Client: How can a small helical binder grip a surface crowded with lysines and arginines, with only scattered nonpolar patches? My target is the large ribosomal subunit protein uL24 from Bacteroidota.

Target: MKKLILKKGDTVKVISGESRGQEGKIISIDTKKNRVIVEGVNLISKSEKPSAKNTNGGITKKEGSIHISNLMFVEGGKTVRLGRRTDEKTGKTERYSKKTKEAVK

Starting 75-residue minibinder: SPARPEARAERLQRVKNRGDDLFDRYERRVKANGGDKRANRRALRRFRRRTRRLFRRNGFADLFEEFMEASLPDD

The predicted pose of the binder on its target:
Amino acid sequence: MKKLILKKGDTVKVISGESRGQEGKIISIDTKKNRVIVEGVNLISKSEKPSAKNTNGGITKKEGSIHISNLMFVEGGKTVRLGRRTDEKTGKTERYSKKTKEAVK
Amino acid sequence: SPARPEARAERLQRVKNRGDDLFDRYERRVKANGGDKRANRRALRRFRRRTRRLFRRNGFADLFEEFMEASLPDD
């Protein structure tokens, strides 16, 4: 199973596929399928039937999922590749920018 | 169909992982070079050449430059 380095709340850019060039925050992660939902990205039309929550029904826009391979982390408006390293003092794993070598939250 | 979307995504992930391995090798060489500018230029040329071939051979030539930019310091 591949190690998923991206987290909910990360800002990412779509680097491949139909939504290429779009950016947004990850709002949902499906680790079983290695897919994520990115806010405002890959909007698709969905027909909804009338219900108690949506009494009129109709066509709504909803984010479709995106495979993690098509994404890259964004820091300071630029794509960066992330790595993992172990903090020797605490023994805990942290993410860092391979570009700057600084830790990333 | 010979190329399912999931298969393409998995191939791209493998290419990105291999690119990470090439980058890690490059970093180790630079660290071992101890500031030798000529050796560092050679290590960078090797990393760039091998990464370009990797992306091109797997059908992702259009992603090579972004991978390099995301891996290396700005100017």
């Amino acid at each position: 199973m591949k190690k998923l380095i991206l987290k909910k709340g990360d800002t990412v850019k779509v680097i491949s596929g139909e939504s290429r060039g779009q950016e947004g925050k990850i709002i949902s992660i499906d680790t079983k399928k290695n897919r994520v939902i990115v806010e405002g990205v890959n909007l698709i039309s969905k027909s909804e039937k009338p219900s108690a929550k949506n009494t009129n029904g109709g066509i709504t826009k909803k984010e479709g999922s995106i495979h993690i391979s098509n994404l890259m982390f964004v820091e300071g408006g630029k794509t960066v590749r992330l790595g993992r390293r172990t903090d020797e003092k605490t023994g805990k794993t942290e993410r860092y920018s391979k570009k700057t070598k600084e830790a990333v939250k | 169909s010979p190329a399912r979307p999931e298969a393409r995504a998995e191939r791209l992930q493998r290419v990105k992982n291999r690119g990470d391995d090439l980058f890690d090798r490059y970093e180790r060489r630079v660290k071992a070079n101890g500031g030798d500018k000529r050796a560092n230029r050679r290590a960078l040329r090797r990393f760039r050449r091998r990464t370009r071939r990797l992306f091109r051979r797997n059908g992702f030539a259009d992603l090579f430059e972004e991978f390099m930019e995301a891996s290396l310091p700005d100017d």

Consultant: It has to balance charge pairing against close packing. Every structure and outcome here is computed, with no binding measurements behind it. Each trial is compared with the working design, the best so far.

Client: Take R14A, D62N and P73Q. Binder R14 has no steady contact, D62 forms a salt bridge and backbone hydrogen bond with target R20, and P73 grazes target K99.

Consultant: Predicted affinity falls sharply, and no reliable binding arrangement emerges. Neutralizing D62 may cost its charge pairing, but the three swaps can't be separated.

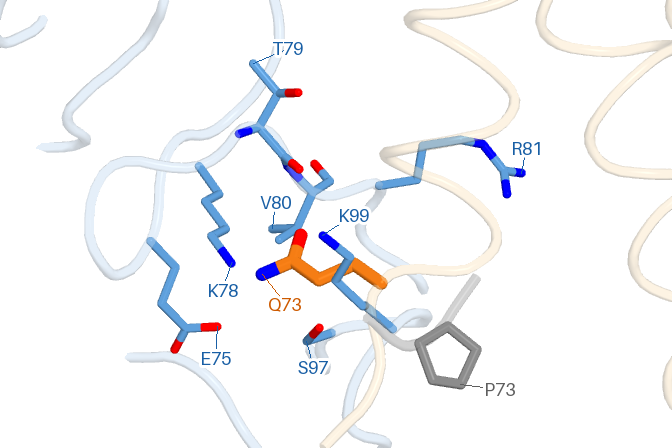
P73Q overlaid on the earlier pose near target K78 and K99, with the old side chain gray, the new one orange and target residues blue. These views use one predicted model apiece and draw its polar contacts as dashes; the text goes by what most predictions agree on, which may be fewer bonds.

Client: What about L12I, Q13N and L63F? Binder L12 and Q13 rest on target S69, while L63 brushes target I15, S16 and R20.

Consultant: The predicted effect is strongly negative, with no dependable placement. Isoleucine and asparagine suit helices less well and phenylalanine adds bulk, so any could contribute.

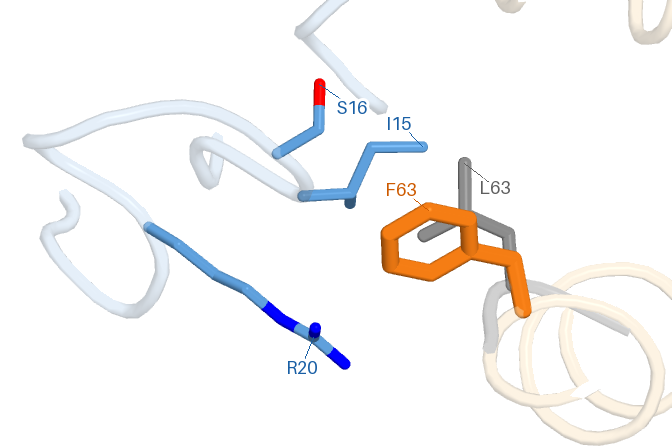
L63F beside target I15, S16 and R20.

Client: And A70V alone? This alanine lies against target M72, T79, V80 and R81, and its backbone hydrogen-bonds to that of R81.

Consultant: The variant is predicted to bind far more weakly and has no convincing pose. Backbone pairing demands a close approach, which a larger side chain probably obstructs.

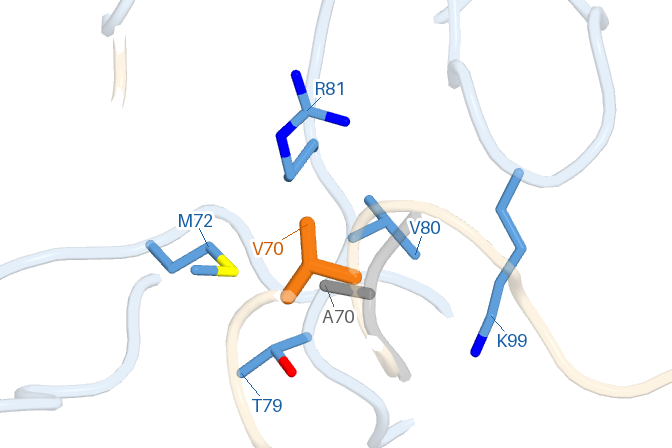
A70V overlaid on the earlier pose, with target M72, T79, V80 and R81.

Client: E66D shortens an acid that pairs with target K13 and hydrogen-bonds to target T79. What happens?

Consultant: The modelled interaction gets weaker. D66 pairs with target R20 instead, binder L63 settles on target S16, and binder D20 loses target K98. Redirecting the charge may unsettle the neighbouring fit, which needn't mean the original links are essential.

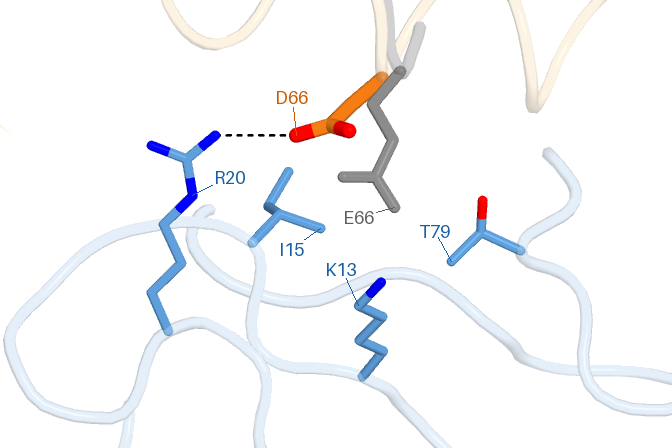
E66D with target K13, R20 and T79.

Client: How does A70L fare, replacing the alanine tucked against target M72 and T79 through R81?

Consultant: Predicted affinity drops steeply, again without a credible pose. Leucine favors helices and branches further out than valine, so size looks like the shared problem.

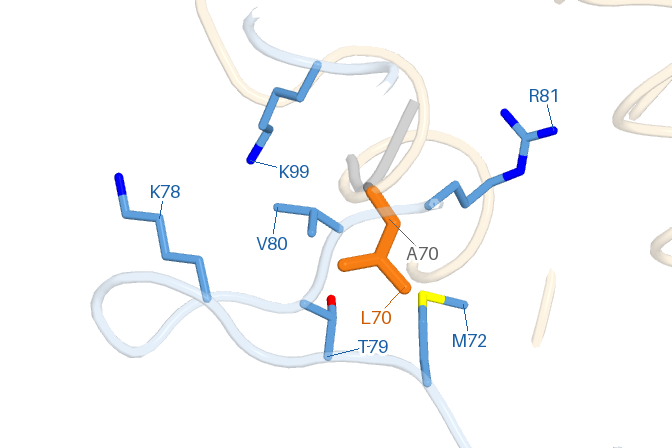
A70L overlaid on the earlier pose, with target M72, T79, V80 and R81.

Client: L63A trims the leucine that skims target I15, S16 and R20. What follows?

Consultant: A large negative effect is predicted. A63 packs against target I15, but the binder shifts, losing the grip of Q13 on target S69, the D62 salt bridge to target R20 and the A70 backbone bond to target R81. Leucine may help position its helix despite its light contact.

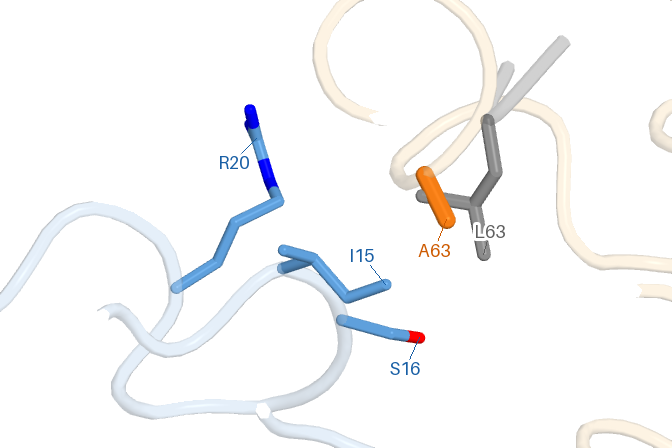
L63A beside target I15, S16 and R20.

Client: Consider R8H, A9G and S71E. Binder R8 hydrogen-bonds to target S16, A9 touches target H67 and bonds through its backbone to target S69, and S71 bonds to and lies against target R81.

Consultant: The modelled interaction gets much weaker, leaving the placement uncertain. Glycine could loosen the first helix, though its share is unknown.

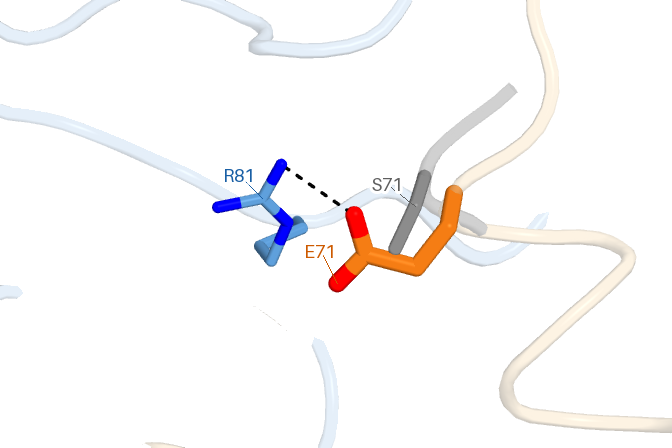
S71E next to target R81.

Client: What does Q13F do to the glutamine resting on target S69?

Consultant: This variant is predicted to bind more tightly and becomes the working design. F13 packs against target I68, and binder K16 moves against target R81 despite their like charges. Binder D20 loses target K98, A70 leaves target M72, and S71 loses its hydrogen bond to R81. The new packing may help, but so much rearrangement leaves the cause open.

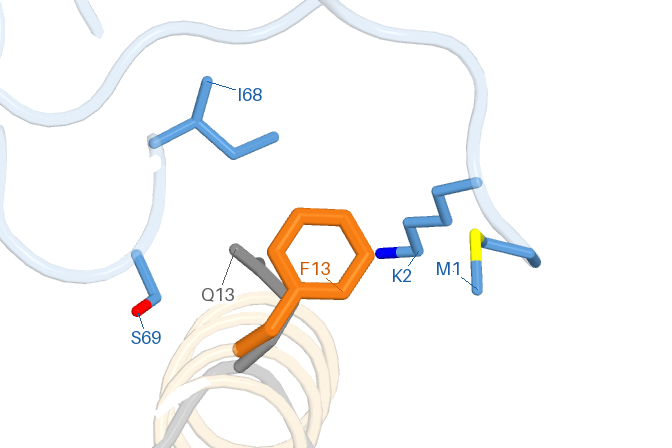
Q13F with target I68 and S69.

Client: Now K16D, L63D and S71E. Besides touching target R81, binder K16 bonds to the backbone of target S69 and L71. L63 sits on target I15, and S71 grazes target R81, K98 and K99.

Consultant: Predicted affinity falls a long way, and no trustworthy pose remains. Acids might seem suited to a basic target, but a charge beside its I15 could be costly to shield from water. No swap is isolated here.

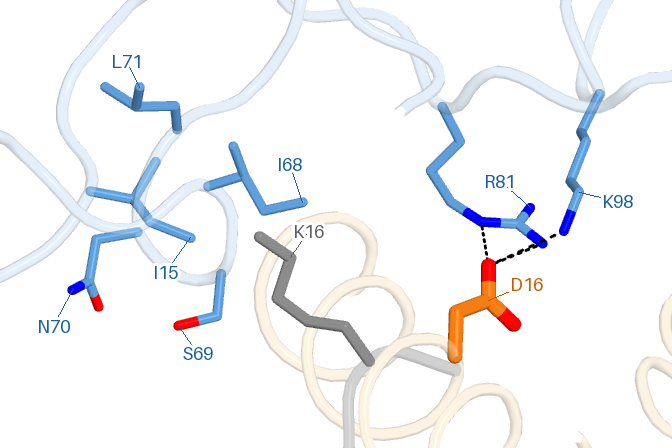
K16D near target S69, L71 and R81.

Client: What of A43D, in the second helix, with no steady target contact?

Consultant: The predicted effect is negative. D43 also stays clear, while binder D20 regains target K98 and A70 regains target M72. Those contacts don't explain the decline; aspartate may destabilize the helix.

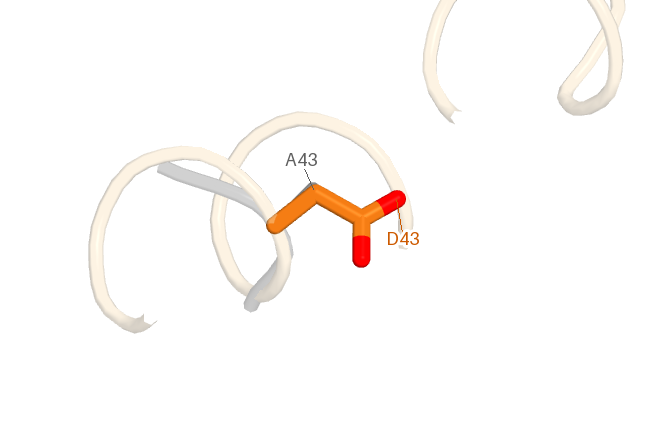
A43D, with no target residue close enough to draw.

Client: And L22W, in the first helix, also without a lasting target contact?

Consultant: It is predicted to bind much more weakly. W22 makes no steady contact either, although binder D20 pairs with target K98, and E66 and A70 touch target M72. The large ring may disturb the binder's own packing.

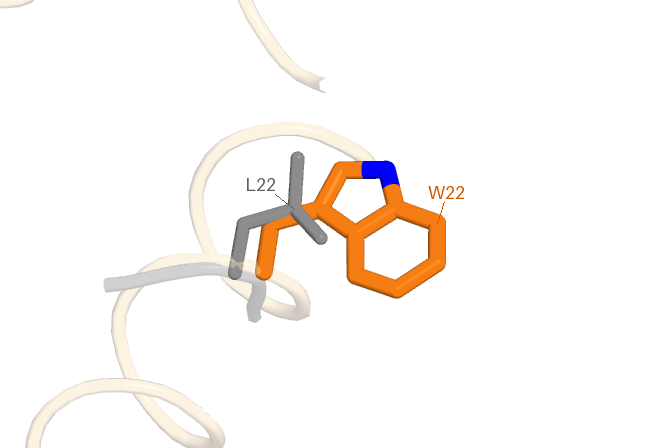
L22W, with no target residue near enough to show.

Client: Suppose we combine E27W, D62W and A70F. The acids pair with target K101 and R20 respectively, and A70 meets target T79 through R81.

Consultant: The modelled interaction weakens greatly, with no reliable docking. Crowding at binder position 70 would fit the single swaps, though removing the charges could also matter.

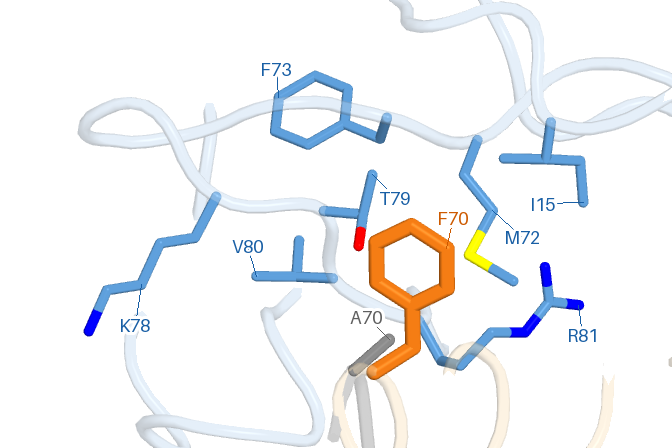
A70F overlaid on the earlier pose, with target T79, V80 and R81.

Client: How about R8L, F67Y and A70V? Binder R8 bonds to target S16, F67 leans on target R81, and A70 adjoins target T79 through R81.

Consultant: The predicted effect is heavily negative, and the pose is unresolved. A70V alone does similar damage in the starting design, so this says little about its companions.

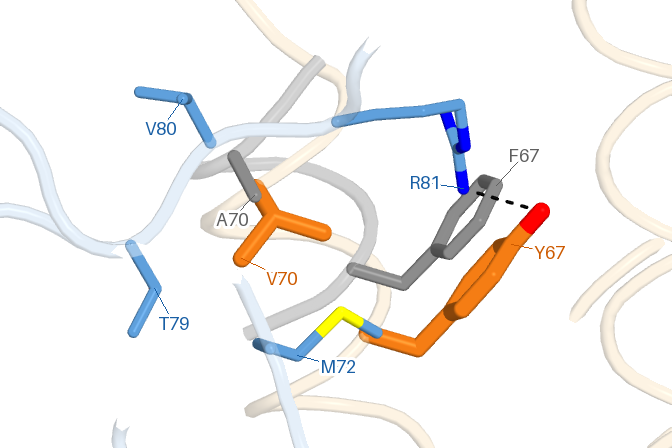
A70V and F67Y with target M72, T79, V80 and R81.

Client: P73V changes the loop proline that just reaches target K99. What comes of it?

Consultant: Predicted affinity falls markedly. V73 packs on target K99, binder E66 on target I15 and A70 on target M72, but binder F13 leaves target I68 and K16 leaves target R81. Proline's rigidity may help hold the loop in a useful shape.

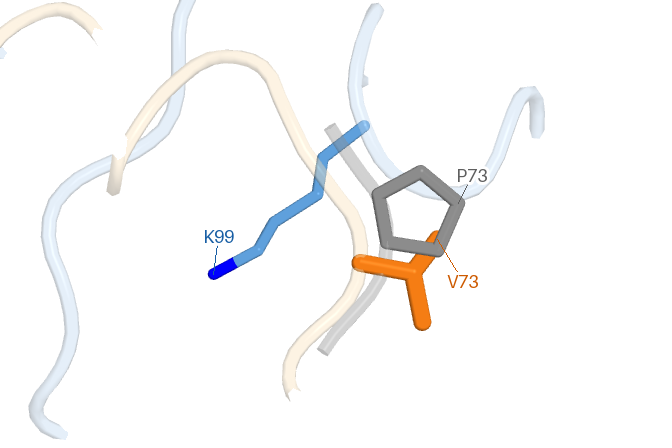
P73V beside target K99.

Client: Take K16L, E66V and S71V. Binder K16 bonds to the backbone of target S69 and L71 and touches target R81. E66 engages target K13 and T79, and S71 brushes target R81, K98 and K99.

Consultant: The modelled interaction gets stronger, and all three swaps enter the working design. L16 packs on target S69, V71 on target R81, and V66 lightly meets target I15 and M72. Binder D20 now lies against target K98, while A70 loses its packing on target T79 and R81. Relieving charge repulsion and covering arginine's hydrocarbon stem are plausible contributions, but the credit belongs to the group.

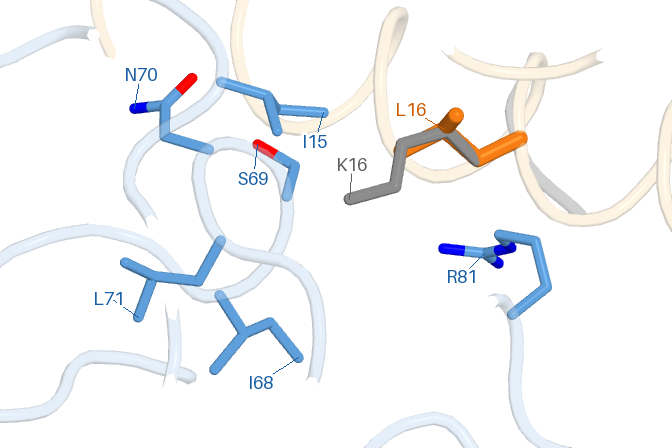
K16L near target S69, L71 and R81.

Client: What if L16Q replaces that leucine on target S69?

Consultant: Predicted affinity is essentially unchanged, so leucine stays. Q16 hydrogen-bonds to the target's S69 backbone and to R81, which it also lies against. Binder A70 gains target M72, and V71 gains target K98. Either neutral side chain apparently suits this spot.

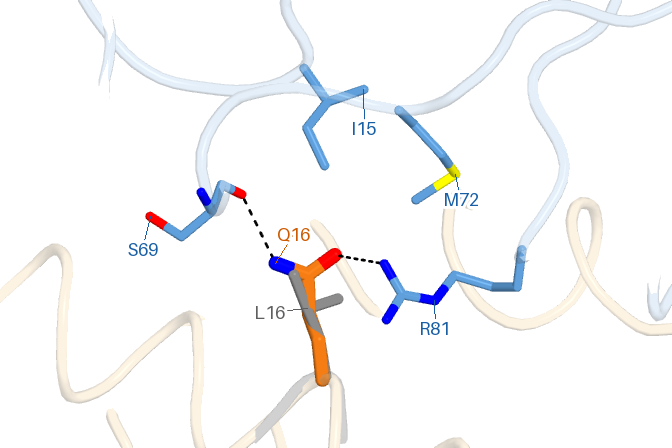
L16Q with target S69 and R81.

Client: And L12F, E69D and L72V? Binder L12 rests on target S69, while E69 and L72 bond through their backbones to target K99.

Consultant: The combination is predicted to bind far more weakly. F12 and D69 keep their contacts, but V72 only grazes target K99, and binder D62 loses target R20. Binder F13 gains target H67 and A70 gains target M72. The lost polar links may outweigh the added packing, with no single swap to blame.

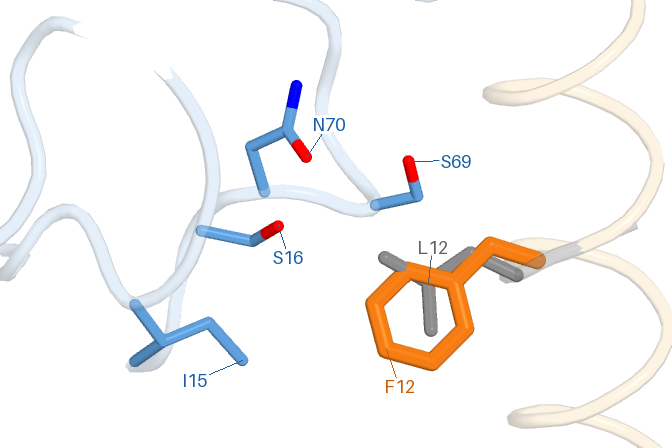
L12F near target S16 and S69.

Client: What does F13E do, where the ring now covers target K3, I68 and S69?

Consultant: The predicted effect is about neutral, and phenylalanine stays. E13 only skims target N34, H67, I68 and S69. A ring seems dispensable in this design, and the contacts don't explain why.

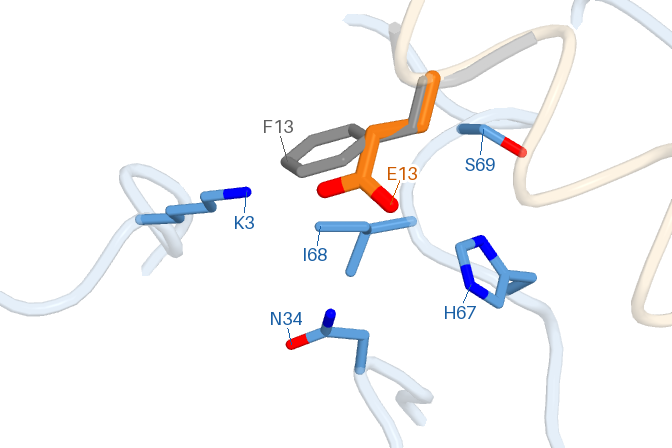
F13E with target K3, N34, H67, I68 and S69.

Client: Which design is best overall?

Consultant: The one carrying Q13F, K16L, E66V and S71V. It is predicted to bind far more tightly than the start, with a confidently modelled interface.

Final sequence: SPARPEARAERLFRVLNRGDDLFDRYERRVKANGGDKRANRRALRRFRRRTRRLFRRNGFADLFEVFMEAVLPDD

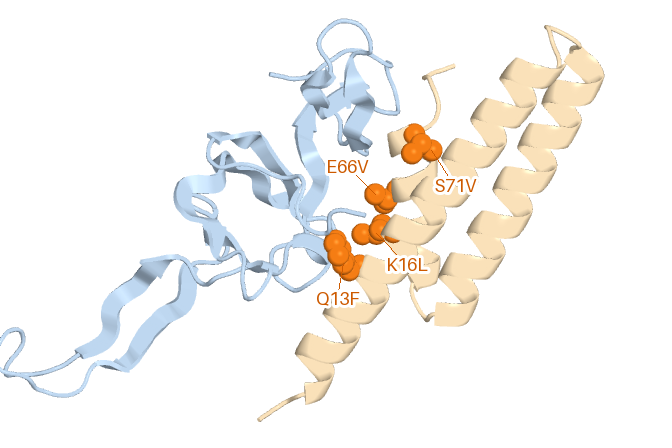
The final complex, with the target pale blue, the binder pale orange and the changed side chains as orange spheres.

Client: So what does this target want from a binder?

Consultant: The predictions favor acids facing its basic residues: binder E6 to target R35, D20 to R81, D24 to K98, E27 to K101, D62 to R20, and D74 to K78 and K99. Most of these pairs are not tested individually.

Between them, the models favor close packing. Binder A9, L12, F13 and L16 cover the target's H67 to S69 stretch, with glutamate tolerated at 13 and glutamine at 16. Binder F23 lies on target K98, while F67 and V71 lie on target R81. Binder position 70 should stay small, apparently so its backbone can reach that of target R81, and the backbones of binder E69 and L72 hold target K99.

The predictions also favor keeping binder L63 and P73. They argue against bulk at 70, aspartate at 66, and assuming that positions away from the interface, such as 22 and 43, are free to change.